Student: The target is bacterial bis(5'-nucleosyl)-tetraphosphatase (symmetrical): MLYKDIYSFTPTGKIENDIKAFLLKYNKEVTYKHSIRVANEARKIAVKYHVNEEKAAIAGYLHDISAIFPNEDRIVVAEQFGIEILQEEREFPMIIHQKLSKVIAKEIFKVDDEEILNAICCHTTLRKHATKMDLVLFVADKIEWDQNGAPPYLAEVKKGLEKSLEHAAFAYISYLWDRKDKLKVLHPWLEESYWQLKEIVE

The starting binder is a nanobody: EVQLLESGGGEVQPGGSLRLSCAASGFTLSDYYMHWYRQAPGKQREWVSTIFKRGVTHYAESVKGRFTISRDNAKNTLYLQMSSLRAEDTAVYYCARDDDGNPWLDVWGQGTLVTVKP

Where do they meet?

Tutor: Numbering each chain sequentially, binder CDR2 lies against target Glu72, Ile75 and Pro93, while CDR3 runs along target Lys182, Leu183 and Lys184. All structures and binding effects here are predictions from modelled interfaces, not measurements. Each design is compared with the best so far, the reference.

Student: What does L105Y do in CDR3?

Tutor: It ranks worse. Binder Leu105 rests against target Lys182, Leu183 and Lys184, with a backbone hydrogen bond to Lys182. Tyrosine keeps only the Lys184 contact, suggesting that its ring fits poorly.

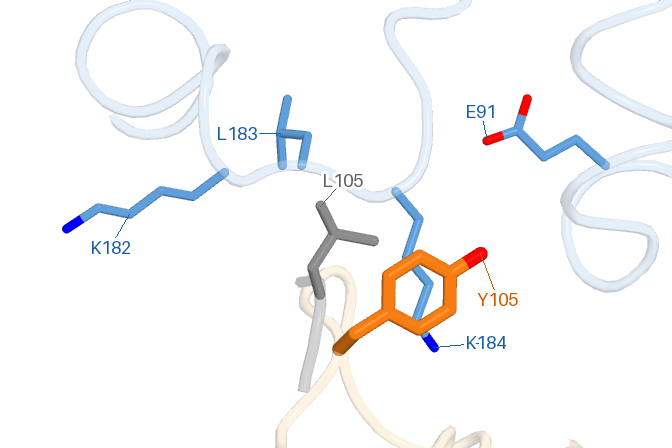
L105Y is shown with the old side chain gray, the new one orange, and target Glu91, Lys182, Leu183 and Lys184 blue. Only one of the repeated predictions is pictured each time, with dashes for its possible hydrogen bonds; the discussion ignores those that don't recur across predictions.

Student: And D106L, next door?

Tutor: That comes out ahead in the prediction and becomes the reference. Binder Asp106 has no stable partner, whereas leucine lies against target Lys184 and forms a backbone hydrogen bond with Lys182. Leucine may suit lysine's hydrocarbon stem, though the binder also shifts, so the gain need not be purely local.

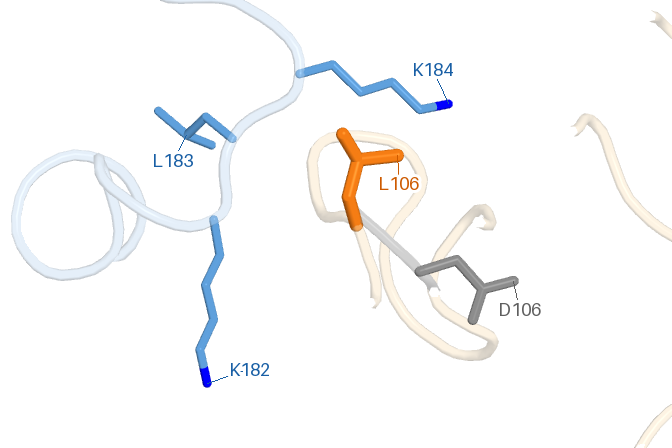
D106L appears beside target Lys182, Leu183 and Lys184.

Student: What about L106W?

Tutor: It ranks far worse. The binder can no longer be placed reliably, so its contacts are unknown. Tryptophan may be too bulky for leucine's place beside target Lys184.

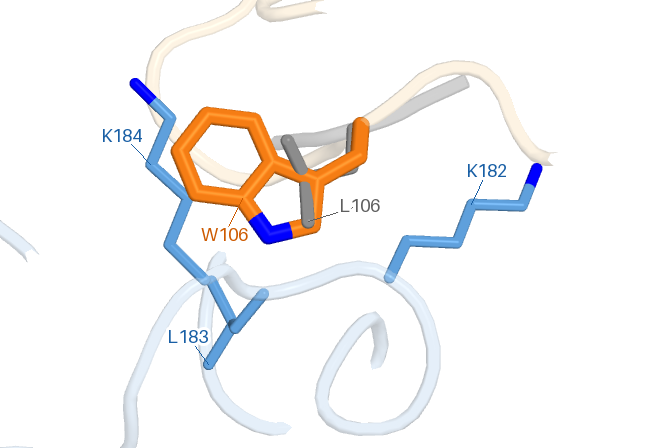
L106W is overlaid on the earlier pose, near target Lys182 through Lys184.

Student: How does P103S fare in the same loop?

Tutor: It is predicted to be very damaging. Serine keeps proline's backbone hydrogen bond to target Lys184 but loses its contact with Met94. Proline probably supplies both a nonpolar surface and a constraint on loop shape.

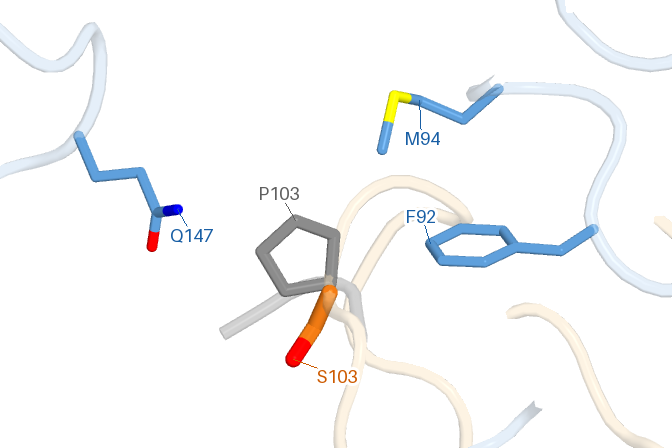
P103S is drawn with target Phe92, Met94 and Gln147.

Student: What happens with H58W in CDR2?

Tutor: The design falls far behind in the prediction. Binder His58 touches target Glu72 and hydrogen-bonds to its backbone. Tryptophan exchanges both interactions for contact with target Ile75, apparently a poor trade.

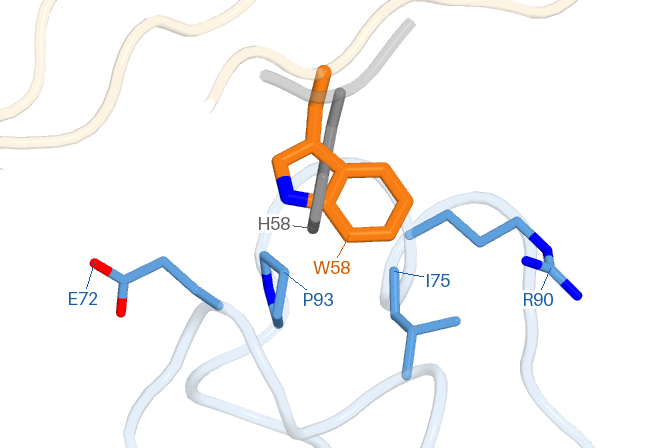
H58W appears with target Glu72, Ile75, Arg90 and Pro93.

Student: And F52R, also in CDR2?

Tutor: It is predicted to impair binding severely. Binder Phe52 covers target Asn71, Glu72 and Pro93. Arginine contacts only Glu72, forming a salt bridge while binder Arg54 loses its own to that residue. Broad packing seems to be sacrificed merely to swap charge partners.

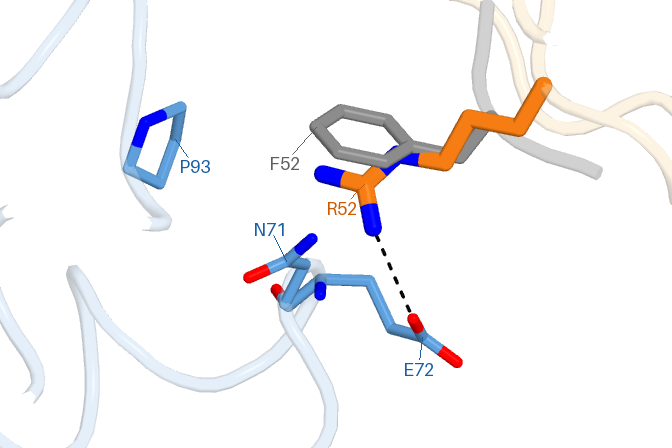
F52R is shown beside target Asn71, Glu72 and Pro93.

Student: What does W104R do in CDR3?

Tutor: It ranks far worse. In the reference, binder Trp104 sits among target Phe92, Ile95, Thr125, Leu176, Leu183, His187 and Leu190, with a backbone hydrogen bond to Lys184. Arginine yields no dependable binding arrangement, plausibly because this largely nonpolar pocket accommodates charge badly.

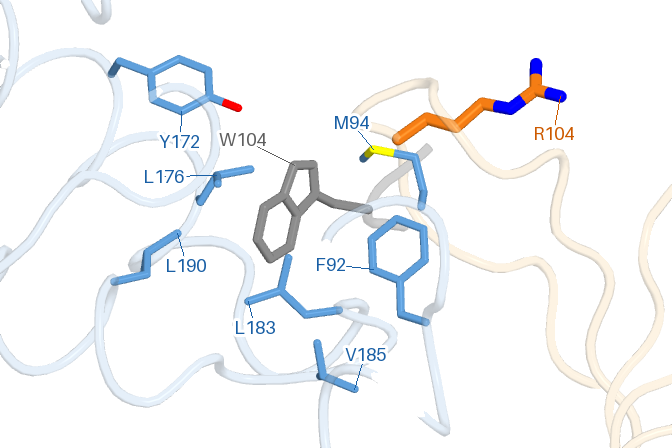
W104R is overlaid on the earlier pose, among target Phe92, Leu176, Leu183 and Leu190.

Student: How about F52L?

Tutor: This replacement is predicted to be very harmful. Leucine only grazes target Glu72, giving up phenylalanine's contacts with Asn71 and Pro93. Being hydrophobic appears insufficient without the broad, flat ring.

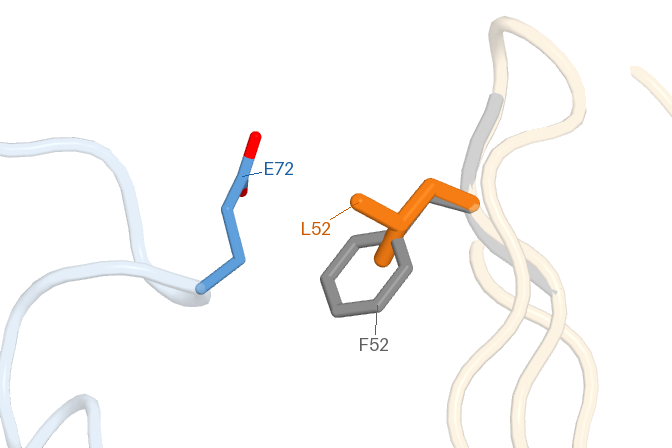
F52L appears near target Glu72, with the old binder superimposed on the new pose.

Student: And F52H?

Tutor: It comes out far behind in the prediction. Histidine touches and hydrogen-bonds to target Glu72 but misses Asn71 and Pro93, and binder His58 loses its hold on Glu72. Together, the replacements here suggest a need for a ring that is both large and nonpolar.

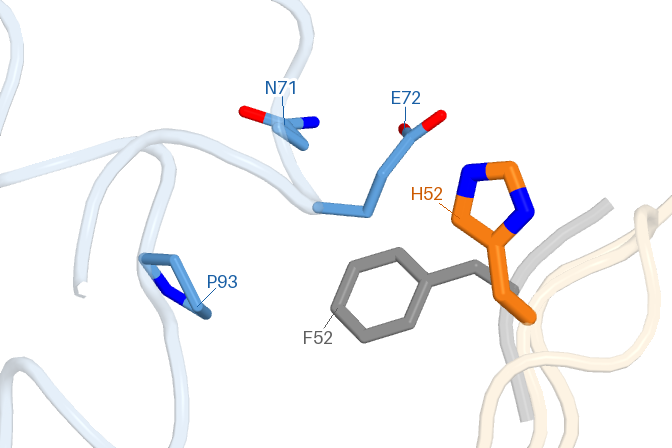
F52H is drawn with target Asn71, Glu72 and Pro93.

Student: What comes of W104Y?

Tutor: It ranks much worse. The binder shifts, and tyrosine lies against target Arg179, Lys182 and Leu183, losing most of tryptophan's pocket contacts and its backbone bond to Lys184. The pocket seems to need the larger double ring.

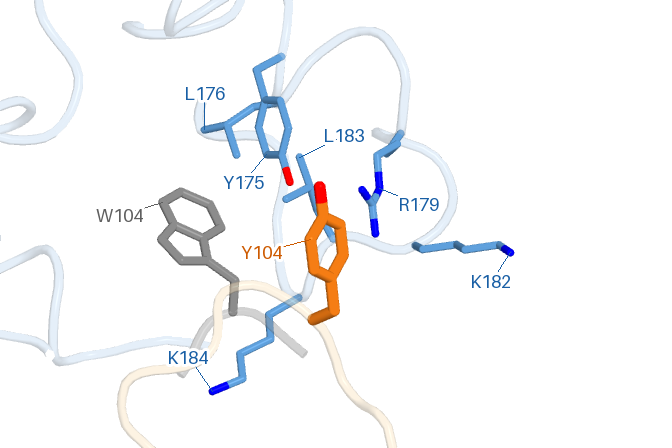
W104Y appears near target Arg179, Lys182 and Leu183, with the old binder superimposed on the new pose.

Student: What about G101D in CDR3?

Tutor: It is predicted to be helpful, and joins D106L in the reference. Glycine and aspartate both merely brush target Trp145 and Gln147, so the contacts do not explain the gain.

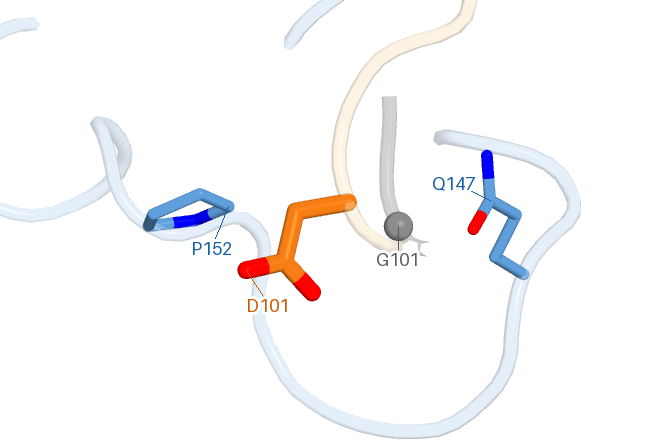
G101D is shown with target Gln147 and Pro152.

Student: How does L106R compare?

Tutor: It ranks worse. The binder moves, and arginine finds no lasting partner, losing leucine's backbone bond to target Lys182 and its packing against Lys184. A positive charge may be unwelcome beside two lysines.

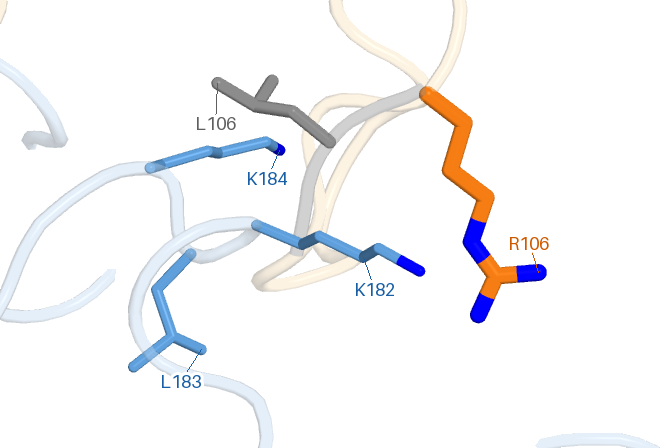
L106R is drawn beside target Lys182, Leu183 and Lys184.

Student: And D98Q, earlier in CDR3?

Tutor: It is predicted to impair binding greatly. Binder Asp98 forms a salt bridge with target Lys184, which neutral glutamine only touches. Binder Pro103 also loses its hydrogen bond to that lysine. New bonds from binder Tyr37 to target Glu91 and Lys184 do not compensate, suggesting that the charge pair helps position the loop.

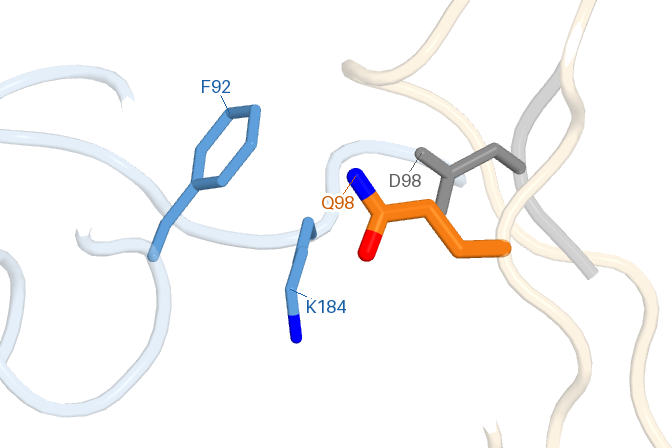
D98Q appears with target Phe92 and Lys184.

Student: What does L106S do?

Tutor: It comes out behind in the prediction. Serine retains the backbone bond to target Lys182 but lacks leucine's contact with Lys184. That implies the side chain matters too, with a medium-sized nonpolar one fitting best among those tried.

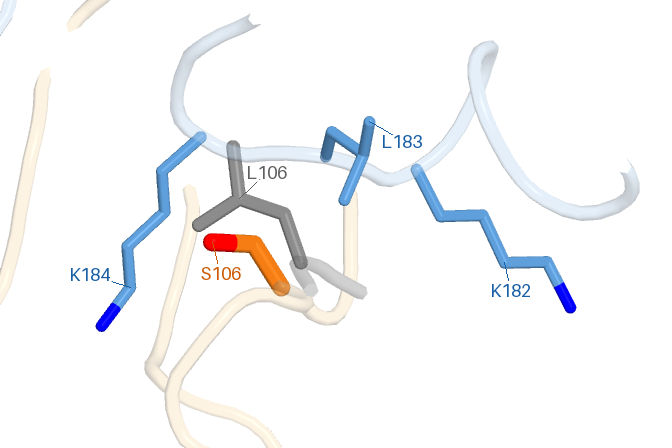
L106S is shown near target Lys182, Leu183 and Lys184.

Student: How about V56T in CDR2?

Tutor: It is predicted to be harmless, ranking about level, and the reference keeps valine. Both residues rest against target Glu72, so their shared branched shape may matter more than polarity.

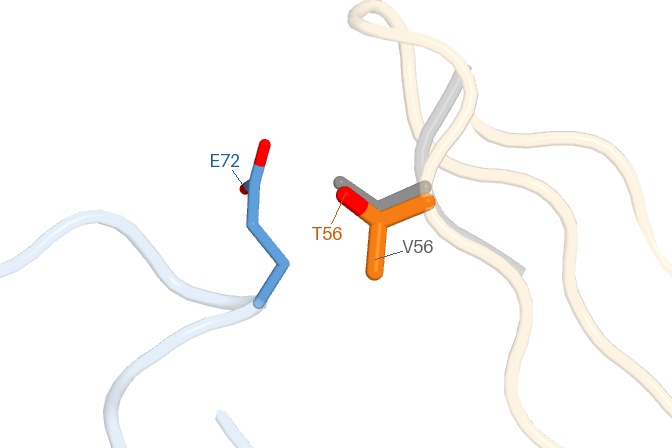
V56T is drawn beside target Glu72.

Student: And N102M in CDR3?

Tutor: It is predicted to improve binding and is carried forward. Binder Asn102 scarcely reaches target Tyr175 and Leu176, whereas methionine settles against Pro152, Tyr153 and Tyr175. Its longer, flexible, nonpolar side chain probably suits this cluster of rings.

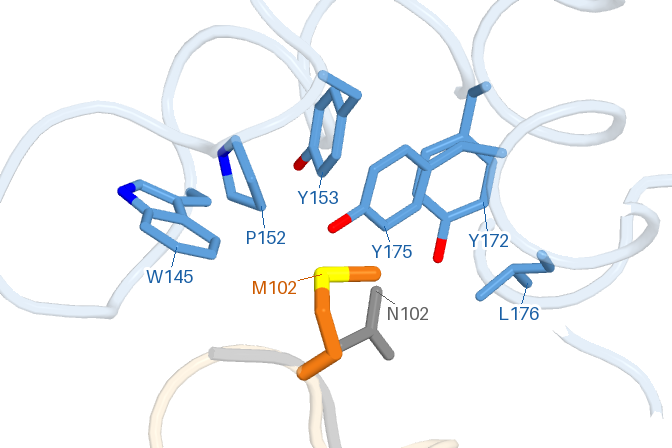
N102M appears among target Pro152, Tyr153, Tyr175 and Leu176.

Student: Which design is best overall?

Tutor: D106L+G101D+N102M, which ranks far better than the start and has a confidently predicted interface: EVQLLESGGGEVQPGGSLRLSCAASGFTLSDYYMHWYRQAPGKQREWVSTIFKRGVTHYAESVKGRFTISRDNAKNTLYLQMSSLRAEDTAVYYCARDDDDMPWLLVWGQGTLVTVKP

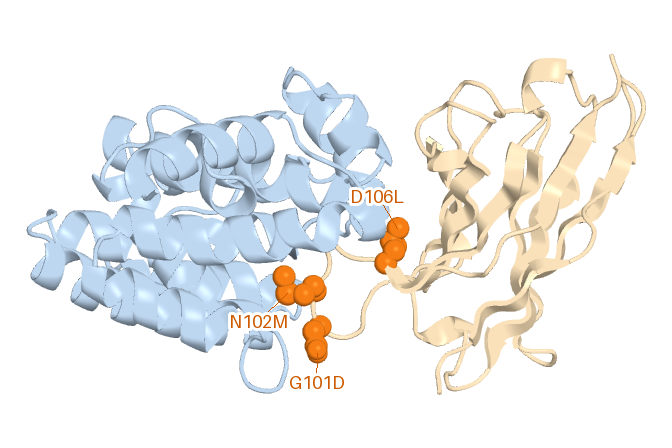
The final complex shows the target in pale blue, the binder in pale orange and the changed side chains as orange spheres.

Student: So what does this target want from a binder?

Tutor: The predictions favor a CDR3 with tryptophan at 104 filling the nonpolar pocket, proline at 103 against target Met94, and methionine at 102 reaching target Pro152, Tyr153 and Tyr175. Along target Lys182 through Lys184, they favor backbone hydrogen bonds, leucines at binder positions 105 and 106, and a salt bridge from binder Asp98. Aspartate is preferred to glycine at 101, for unclear reasons. Around target Glu72, they favor binder Phe52 for broad packing and His58 for its hydrogen bond, while position 56 accepts valine or threonine.

In the binder, they disfavor bulkier rings at 58, 105 and 106, charged or small polar residues at 106, loss of the charge at 98, and trading the close fit of Phe52, Pro103 or Trp104 for smaller or more polar side chains.